# Reading a minibinder's interface with AP complex subunit sigma

A phenylalanine closes the target chain, placing an aromatic ring at the very tip of the site considered here. The target is AP complex subunit sigma from Amniota, possibly a single domain of it, and the binder is a 68-residue helical minibinder.

Target sequence: MIHFILLFSRQGKLRLQKWYTTLSDKERKKITREIVQIILSRGQRTSSFVDWKELKLVYKRYASLYFCCAVENQDNELLTLEIVHRYVEMLDKYFGNVCELDIIFNFEKAYFILDEFIIGGEIQETSKKSAVKAIEDSDMLQETMEEYMNKPTF

Starting binder: SAEREALTNQLLDLMDDFGVVFNRDVLEIKRLKAEDPNSEELKRAIRSFRRKMRSYRRRSQAIKARLQ

In silico complex, binder last:
């Protein structure tokens, strides 16, 4: 199960957050600060995987943004990293060399794209294949928020 | 300027609030649809979500326009 997904800048500014566990605002802010500090302190030659408490952090840097997904220890971290890669590829396809400002000005679309890969915090191999296939269909990349809300699967 | 900084902070706060509401409400709607795609509870949840999303769009567009 995915517990949370964080997108943050090289300066540690949070740009997107998705939480699959019920937490207070204080708890979310505390976790965010801890995760950002851990990841930004690491060298570029380190692995994309970090143990944090009872979770695994799967992260990667893409230009000006860091993408971090926290999963349970039994989850497949390599599949998690592939989902992060595909999400970034979709953002790049939509925005053209995605940057911080693209996320800030289009946060609704960024959340809709992410929701195609993650169903209720669950990483499922069949659901991942279906989500990847749906995103490779260009319809989702060109939808407005109103068009997304009218989809049968919404 | 202080005004631009305040507007930027408002947009970032709106973005954070959107993320919480979007994740919670979309998951609930998908759950209700899987249980009964014709339920009145589902229809109410979709109408409520649409109302919230229109509000976020108006507020974000207003802030973005003032930042231009």
């Amino acid at each position: 199960m995915i517990h949370f997904i964080l997108l943050f800048s090289r300066q540690g500014k949070l740009r997107l957050q998705k939480w699959y566990t019920t937490l207070s605002d204080k708890e979310r802010k505390k976790i965010t600060r801890e995760i950002v500090q851990i990841i930004l302190s690491r060298g570029q030659r380190t692995s994309s995987f970090v143990d944090w408490k009872e979770l695994k952090l799967v992260y990667k840097r893409y230009a000006s943004l860091y993408f971090c997904c926290a999963v349970e220890n039994q989850d497949n971290e390599l599949l998690t990293l592939e989902i992060v890669h595909r999400y970034v590829e979709m953002l790049d396809k939509y925005f053209g060399n995605v940057c911080e400002l693209d996320i800030i000005f289009n946060f609704e679309k960024a959340y809709f794209i992410l929701d195609e890969f993650i169903i209720g915090g669950e990483i499922q191999e069949t659901s991942k294949k279906s989500a990847v296939k749906a995103i490779e269909d260009s319809d989702m990349l060109q939808e407005t928020m109103e068009e997304y809300m009218n989809k049968p699967t919404f | 300027s202080a005004e631009r900084e305040a507007l930027t902070n408002q947009l970032l706060d709106l973005m954070d609030d959107f993320g919480v509401v979007f994740n919670r409400d979309v998951l609930e709607i998908k759950r209700l649809k899987a249980e009964d795609p014709n339920s009145e509870e589902l229809k109410r949840a979709i109408r409520s979500f649409r109302r919230k999303m229109r509000s976020y769009r108006r507020r974000s567009q207003a802030i973005k326009a003032r930042l231009q």

Every structure and every verdict on binding here is computed rather than measured. Each round makes a mutation in the best binder so far, called the incumbent, and compares the two.

## Round 1: K30R

Binder K30 lies in helix 1. The starting design has no reliable pose, so its contacts are unknown. Before K30R goes on the order sheet, is it expected to hurt binding?

Prediction: No, it helps greatly, and the variant becomes the incumbent. A credible pose appears, with R30 resting against target I119 and G120. Arginine's broad, flat tip may fit this loop better than lysine's small amine.

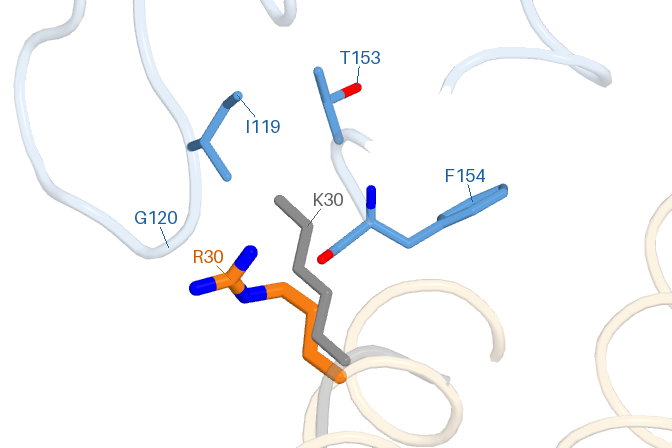
K30R with the old binder laid onto the new pose, showing the old side chain in gray, the new in orange, and target I119, G120, T153 and F154 in blue. Here and below, any dashes link polar atoms that lie close in one sampled model; the text follows the consensus of the predictions, so the two can differ.

## Round 2: F18I

Binder F18, in helix 1, nestles against target F107, E108 and Y111. Does the F18I variant retain less predicted affinity than the incumbent?

Prediction: Yes, far less. The binder can no longer be placed reliably. Isoleucine is still hydrophobic, but probably lacks the reach and flat face needed to meet the target's aromatic rings.

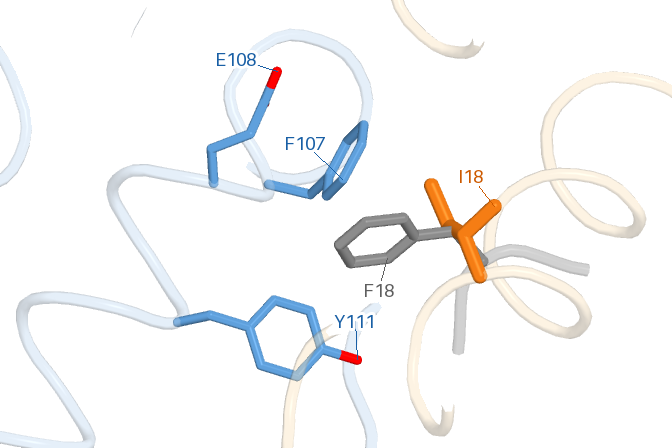
F18I beside target F107, E108 and Y111.

## Round 3: L11H

Binder L11, early in helix 1, lies against target I104 and F105. Would L11H count as an affinity-maturing change in the model?

Prediction: No, it sharply erodes affinity. No dependable pose remains, perhaps because a polar, rigid imidazole is a poor partner for this greasy patch.

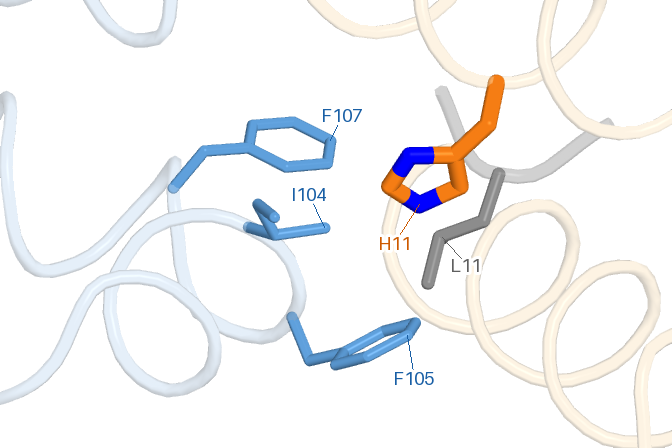
L11H beside target I104, F105 and F107.

## Round 4: L11I

The same binder leucine, touching target I104 and F105, now becomes its isomer. Could you say whether L11I is favourable for predicted binding?

Prediction: No, it is strongly unfavourable. The pose is again uncertain. Size and hydrophobicity hardly change, so shape seems to matter: isoleucine branches closer to the backbone and is somewhat less suited to a helix.

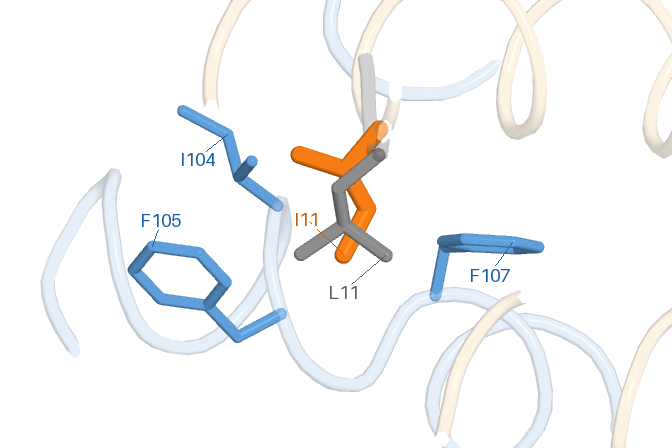
L11I beside target I104, F105 and F107.

## Round 5: Y56K

Binder Y56, in helix 2, only grazes target E108. Before ordering Y56K, should we expect it to hurt binding?

Prediction: Yes, binding suffers badly. K56 finds no lasting partner. Binder R30 and K64 gain salt bridges to target D115 and E108, respectively, while binder L14, R30 and R57 lose their packing against target F107, G120 and M145. The tyrosine may support the interface indirectly, as its own faint contact hardly explains the drop.

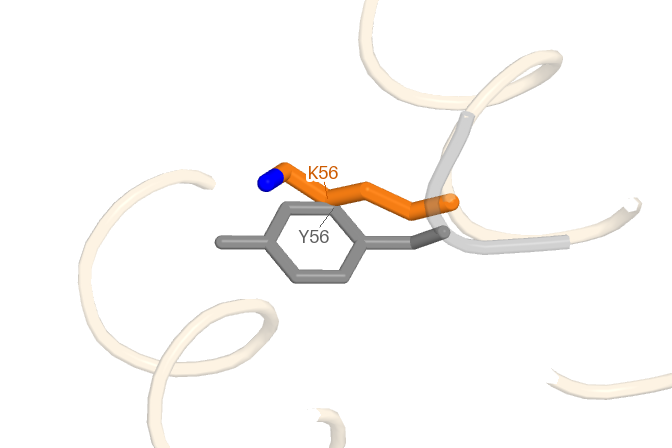
Y56K, with no target residue near enough to draw.

## Round 6: V26K

Binder V26, in helix 1, leans on the target's terminal F154. Does the V26K variant hold less modelled affinity than the incumbent?

Prediction: No, it holds more, and V26K is carried forward with K30R. K26 keeps the contact with target F154 and adds a salt bridge to target D115. Its hydrocarbon stem seems to replace valine's packing while its amine reaches the acid.

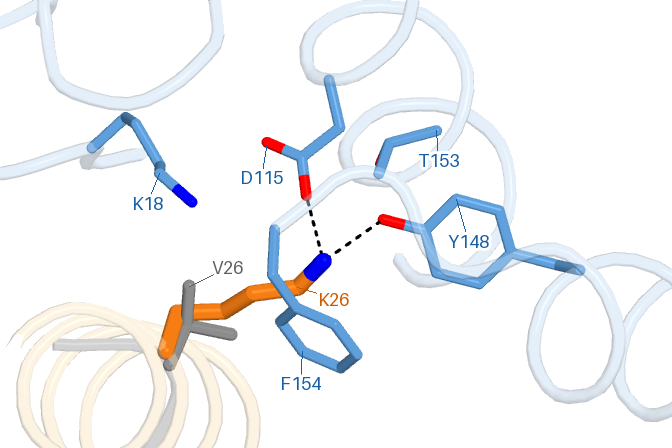
V26K among target K18, D115, Y148, T153 and F154.

## Round 7: F22K

Binder F22, in helix 1, sits among target K18, Y111, F112 and D115. Would F22K be predicted to mature affinity?

Prediction: No, it erodes affinity severely. The variant has no trustworthy pose. Lysine could in principle pair with target D115, but it gives up the ring's packing and may be repelled by target K18.

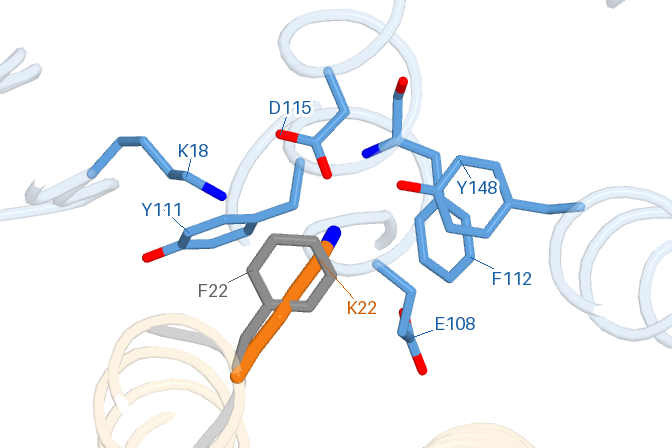
F22K laid onto the earlier design's pose, with target K18, Y111, F112 and D115.

## Round 8: R57S

Binder R57, in helix 2, brushes target E108, Q142 and E146. May I ask whether R57S is a favourable change for modelled binding?

Prediction: It is about neutral, and the incumbent stays. S57 still skims target E108 and Q142, while binder M53 loses contact with target M149. The arginine's glancing contacts apparently contribute little.

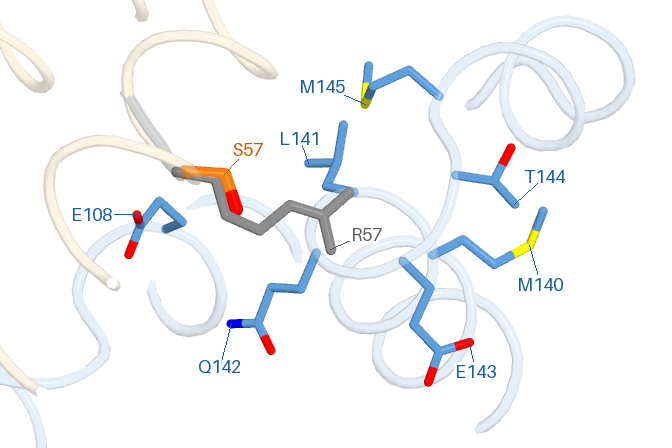
R57S near target E108, Q142 and M145.

## Round 9: K26M

Binder K26, in helix 1, pairs with target D115 and rests on target F154. Before K26M joins the order, tell me: does it hurt predicted binding?

Prediction: Yes, binding suffers greatly. M26 only grazes target D115, and the pose shifts. Binder R30 takes up the salt bridge, but binder L27, R30 and M53 lose packing against target Y20, G120 and M149, respectively. Both valine and methionine trail lysine, which suggests that the charge matters here.

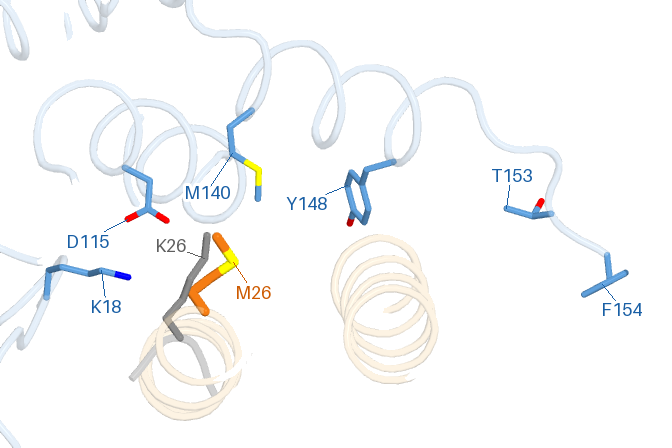
K26M among target K18, D115, T153 and F154.

## Round 10: L27A

Binder L27, in helix 1, covers target loop residues Y20 and T21. Does the L27A variant retain less computed affinity than the incumbent?

Prediction: Yes, much less. A27 makes no stable contact, and binder F22, N23 and M53 lose packing against target K18, W19 and M149, respectively. New helix 2 contacts, including a salt bridge from binder R57 to target E108, do not compensate. Alanine is probably too short to hold this edge of the interface.

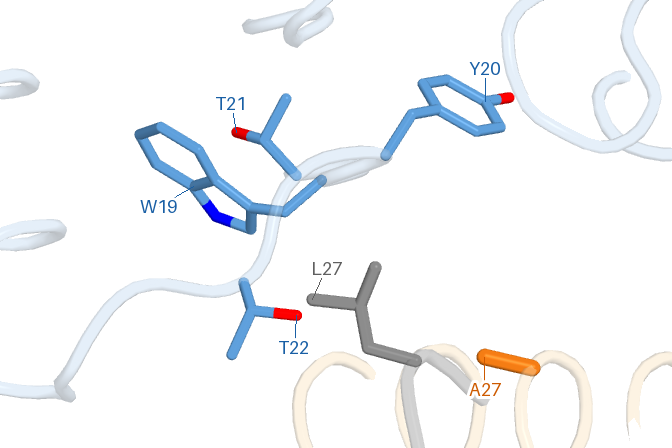
L27A beside target W19, Y20, T21 and T22.

## Round 11: L11E

Binder L11, in helix 1, contacts target I104 and F105. Would L11E be considered affinity-maturing in the model?

Prediction: No, affinity falls steeply. No convincing pose emerges, plausibly because burying a carboxylate against nonpolar side chains is costly. With the histidine and isoleucine results, this points to a need for both leucine's hydrophobicity and its shape.

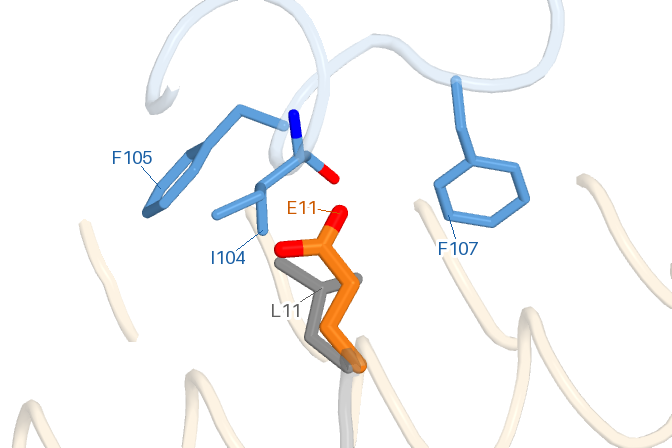
L11E laid onto the earlier design's pose, with target I104, F105 and F107.

## Round 12: F22Y

In helix 1, the ring of binder F22 meets target K18, Y111, F112 and D115. Could you say whether F22Y is expected to favour binding?

Prediction: Yes, it is favourable, and it joins V26K/K30R in the incumbent. Y22 preserves the packing and adds a hydrogen bond to target D115, while binder R30 gains one to the backbone of target F154. Unlike lysine, tyrosine offers the acid a partner without sacrificing the ring, which likely explains the gain.

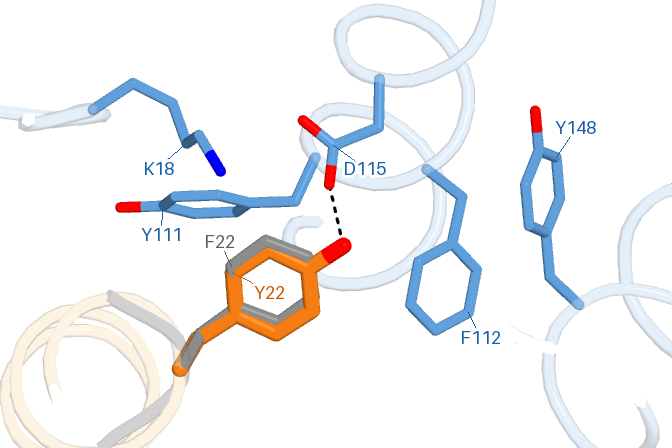
F22Y among target K18, Y111, F112, D115 and Y148.

## Round 13: L12R

Binder L12, in helix 1, touches target I104. Before L12R goes on the order sheet, is it predicted to hurt binding?

Prediction: No, it is essentially neutral, and it is not kept. R12 lies close to the like-charged target R15. This position may be exposed enough for water to soften the repulsion.

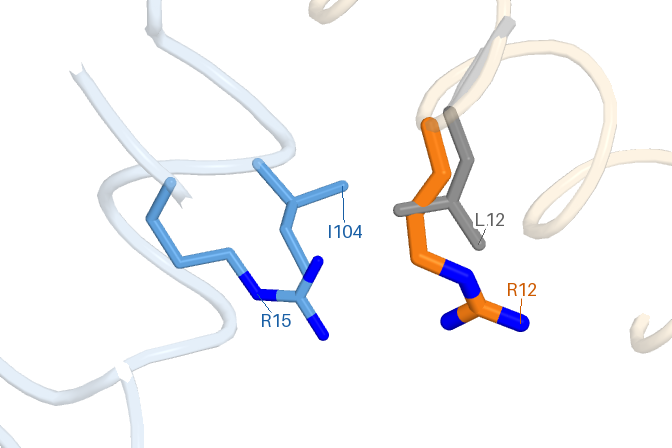
L12R beside target R15 and I104.

## Round 14: R57G

In the current incumbent, binder R57 in helix 2 lies against target M145 and M149. Does the R57G variant retain less predicted affinity?

Prediction: No, it retains about the same, and the incumbent stands. G57 has only a faint contact with target E108. Binder R30 moves its hydrogen bond from the backbone of target F154 to that of Y20. Binder F49 loses packing against target P152, and binder R50 its bond to the backbone of target N150. As with serine, the arginine appears dispensable.

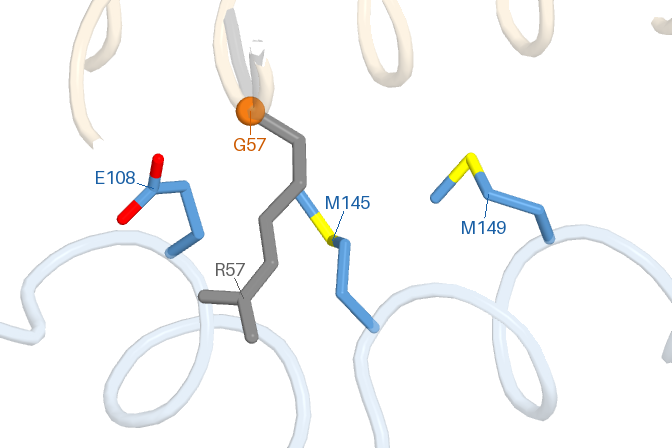
R57G near target E108, M145 and M149.

## Round 15: F18N

Binder F18 projects from helix 1 onto target F107, E108 and Y111. Would F18N be expected to mature affinity?

Prediction: No, it erodes affinity heavily. The binder has no well-defined placement. Neither small, polar asparagine nor aliphatic isoleucine replaces phenylalanine, suggesting that this surface needs a large aromatic face.

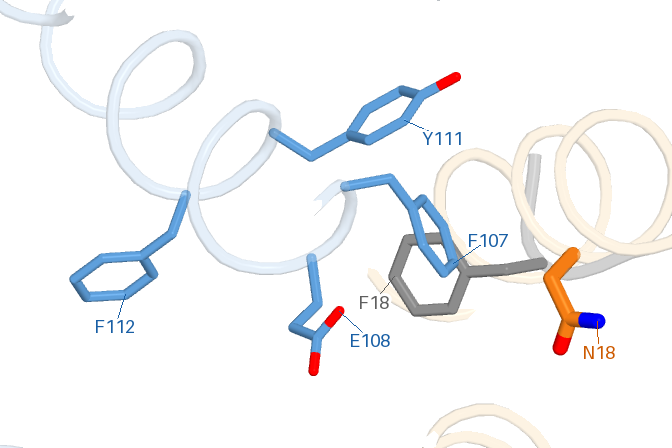
F18N beside target F107, E108, Y111 and F112.

## Round 16: M15F

Binder M15, in helix 1, fits against target R15, I104 and F107. Might I ask whether M15F is favourable for computed binding?

Prediction: No, it is highly unfavourable. F15 keeps those neighbours and also reaches target I103. Farther off, binder I46 and F49 lose packing against target F154 and P152, and binder R30 trades its bond to the backbone of target F154 for one to Y20. The rigid ring may lever the binder away from the target's tail, where flexible methionine can adapt.

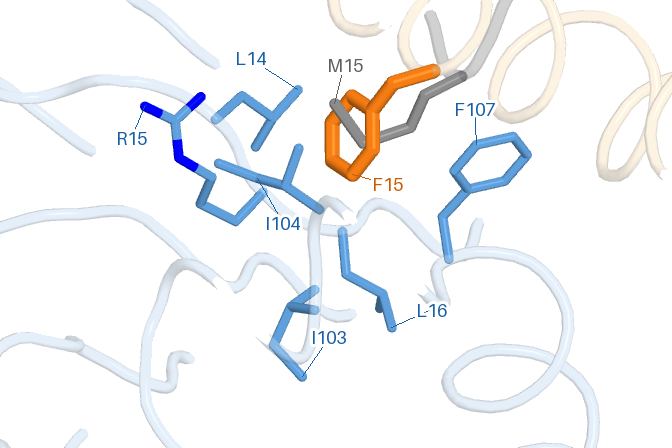
M15F among target R15, I103, I104 and F107.

## Round 17: F49L

Binder F49, in helix 2, presses against target P152 and F154. Before ordering F49L, should we expect it to hurt binding?

Prediction: Yes, binding suffers. L49 has no persistent target contact, binder Y22 loses packing against target K18, and binder I29 and R30 lose their contacts with target F154. New bonds from R30 to the backbone of target Y20 and G120, and packing of binder M53 against target F112, do not make up the difference. Leucine is probably too small to support the tail.

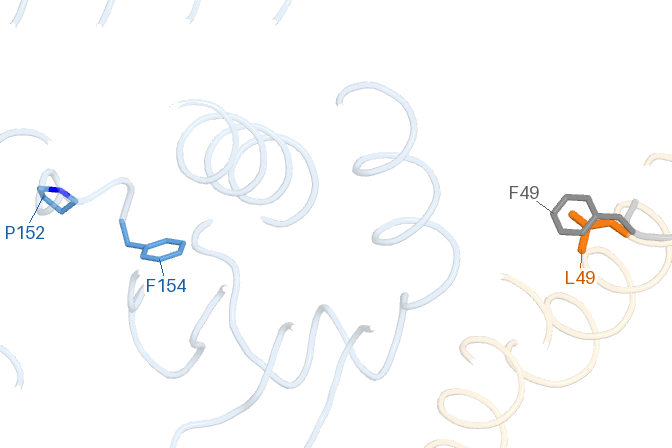
F49L beside target P152 and F154.

## Round 18: A34K

Binder A34, late in helix 1, has no consistent contact with the target. Does the A34K variant keep less modelled affinity than the incumbent?

Prediction: No, it keeps about the same, and it is not adopted. K34 finds no partner either, and presumably faces solvent.

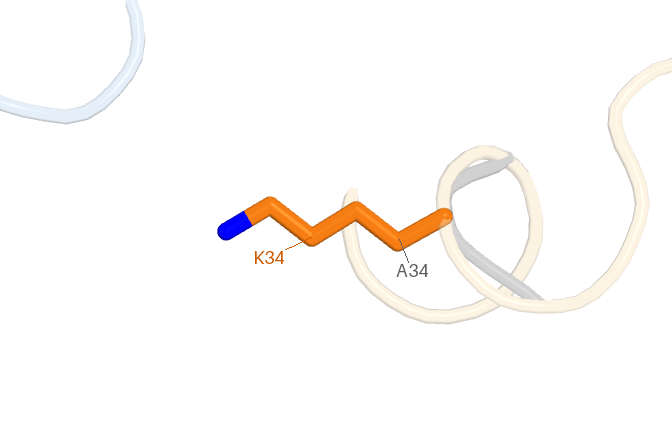
A34K, with no target residue near enough to draw.

## The final incumbent

The best design is F22Y/V26K/K30R. It has a confidently modelled interface and is predicted to bind far better than the start.

Final binder: SAEREALTNQLLDLMDDFGVVYNRDKLEIRRLKAEDPNSEELKRAIRSFRRKMRSYRRRSQAIKARLQ

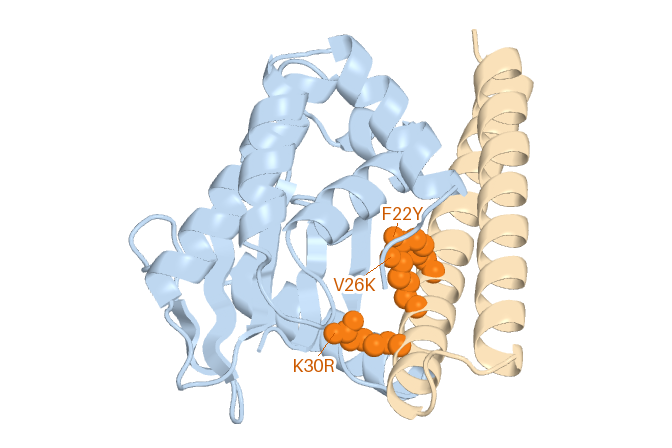
The whole final complex, with the target pale blue, the binder pale orange and the F22Y/V26K/K30R side chains as orange spheres.

## What this target wants from a binder

The predictions favour closely fitted hydrophobic side chains along binder helix 1: leucine at 11 for target I104 and F105, flexible methionine at 15 for target I104 and F107, phenylalanine at 18 for target F107 and Y111, and leucine at 27 for target W19, Y20 and T21.

They also favour side chains that combine packing with a polar bond. Binder Y22 and K26 both engage target D115 while lying against aromatic rings, and binder R30 rests on target I119 and G120 while bonding to the backbone of target F154. On binder helix 2, they prefer phenylalanine at 49 against the target's tail, and tyrosine over lysine at 56, although direct contacts do not explain that preference.

Binder positions 12, 34 and 57 tolerate the substitutions tried. For predicted affinity, the changes to avoid are removing a ring at binder positions 18, 22, 49 or 56, altering shape or polarity at 11, adding rigid bulk at 15, dropping the positive charge at 26 and shortening the side chain at 27.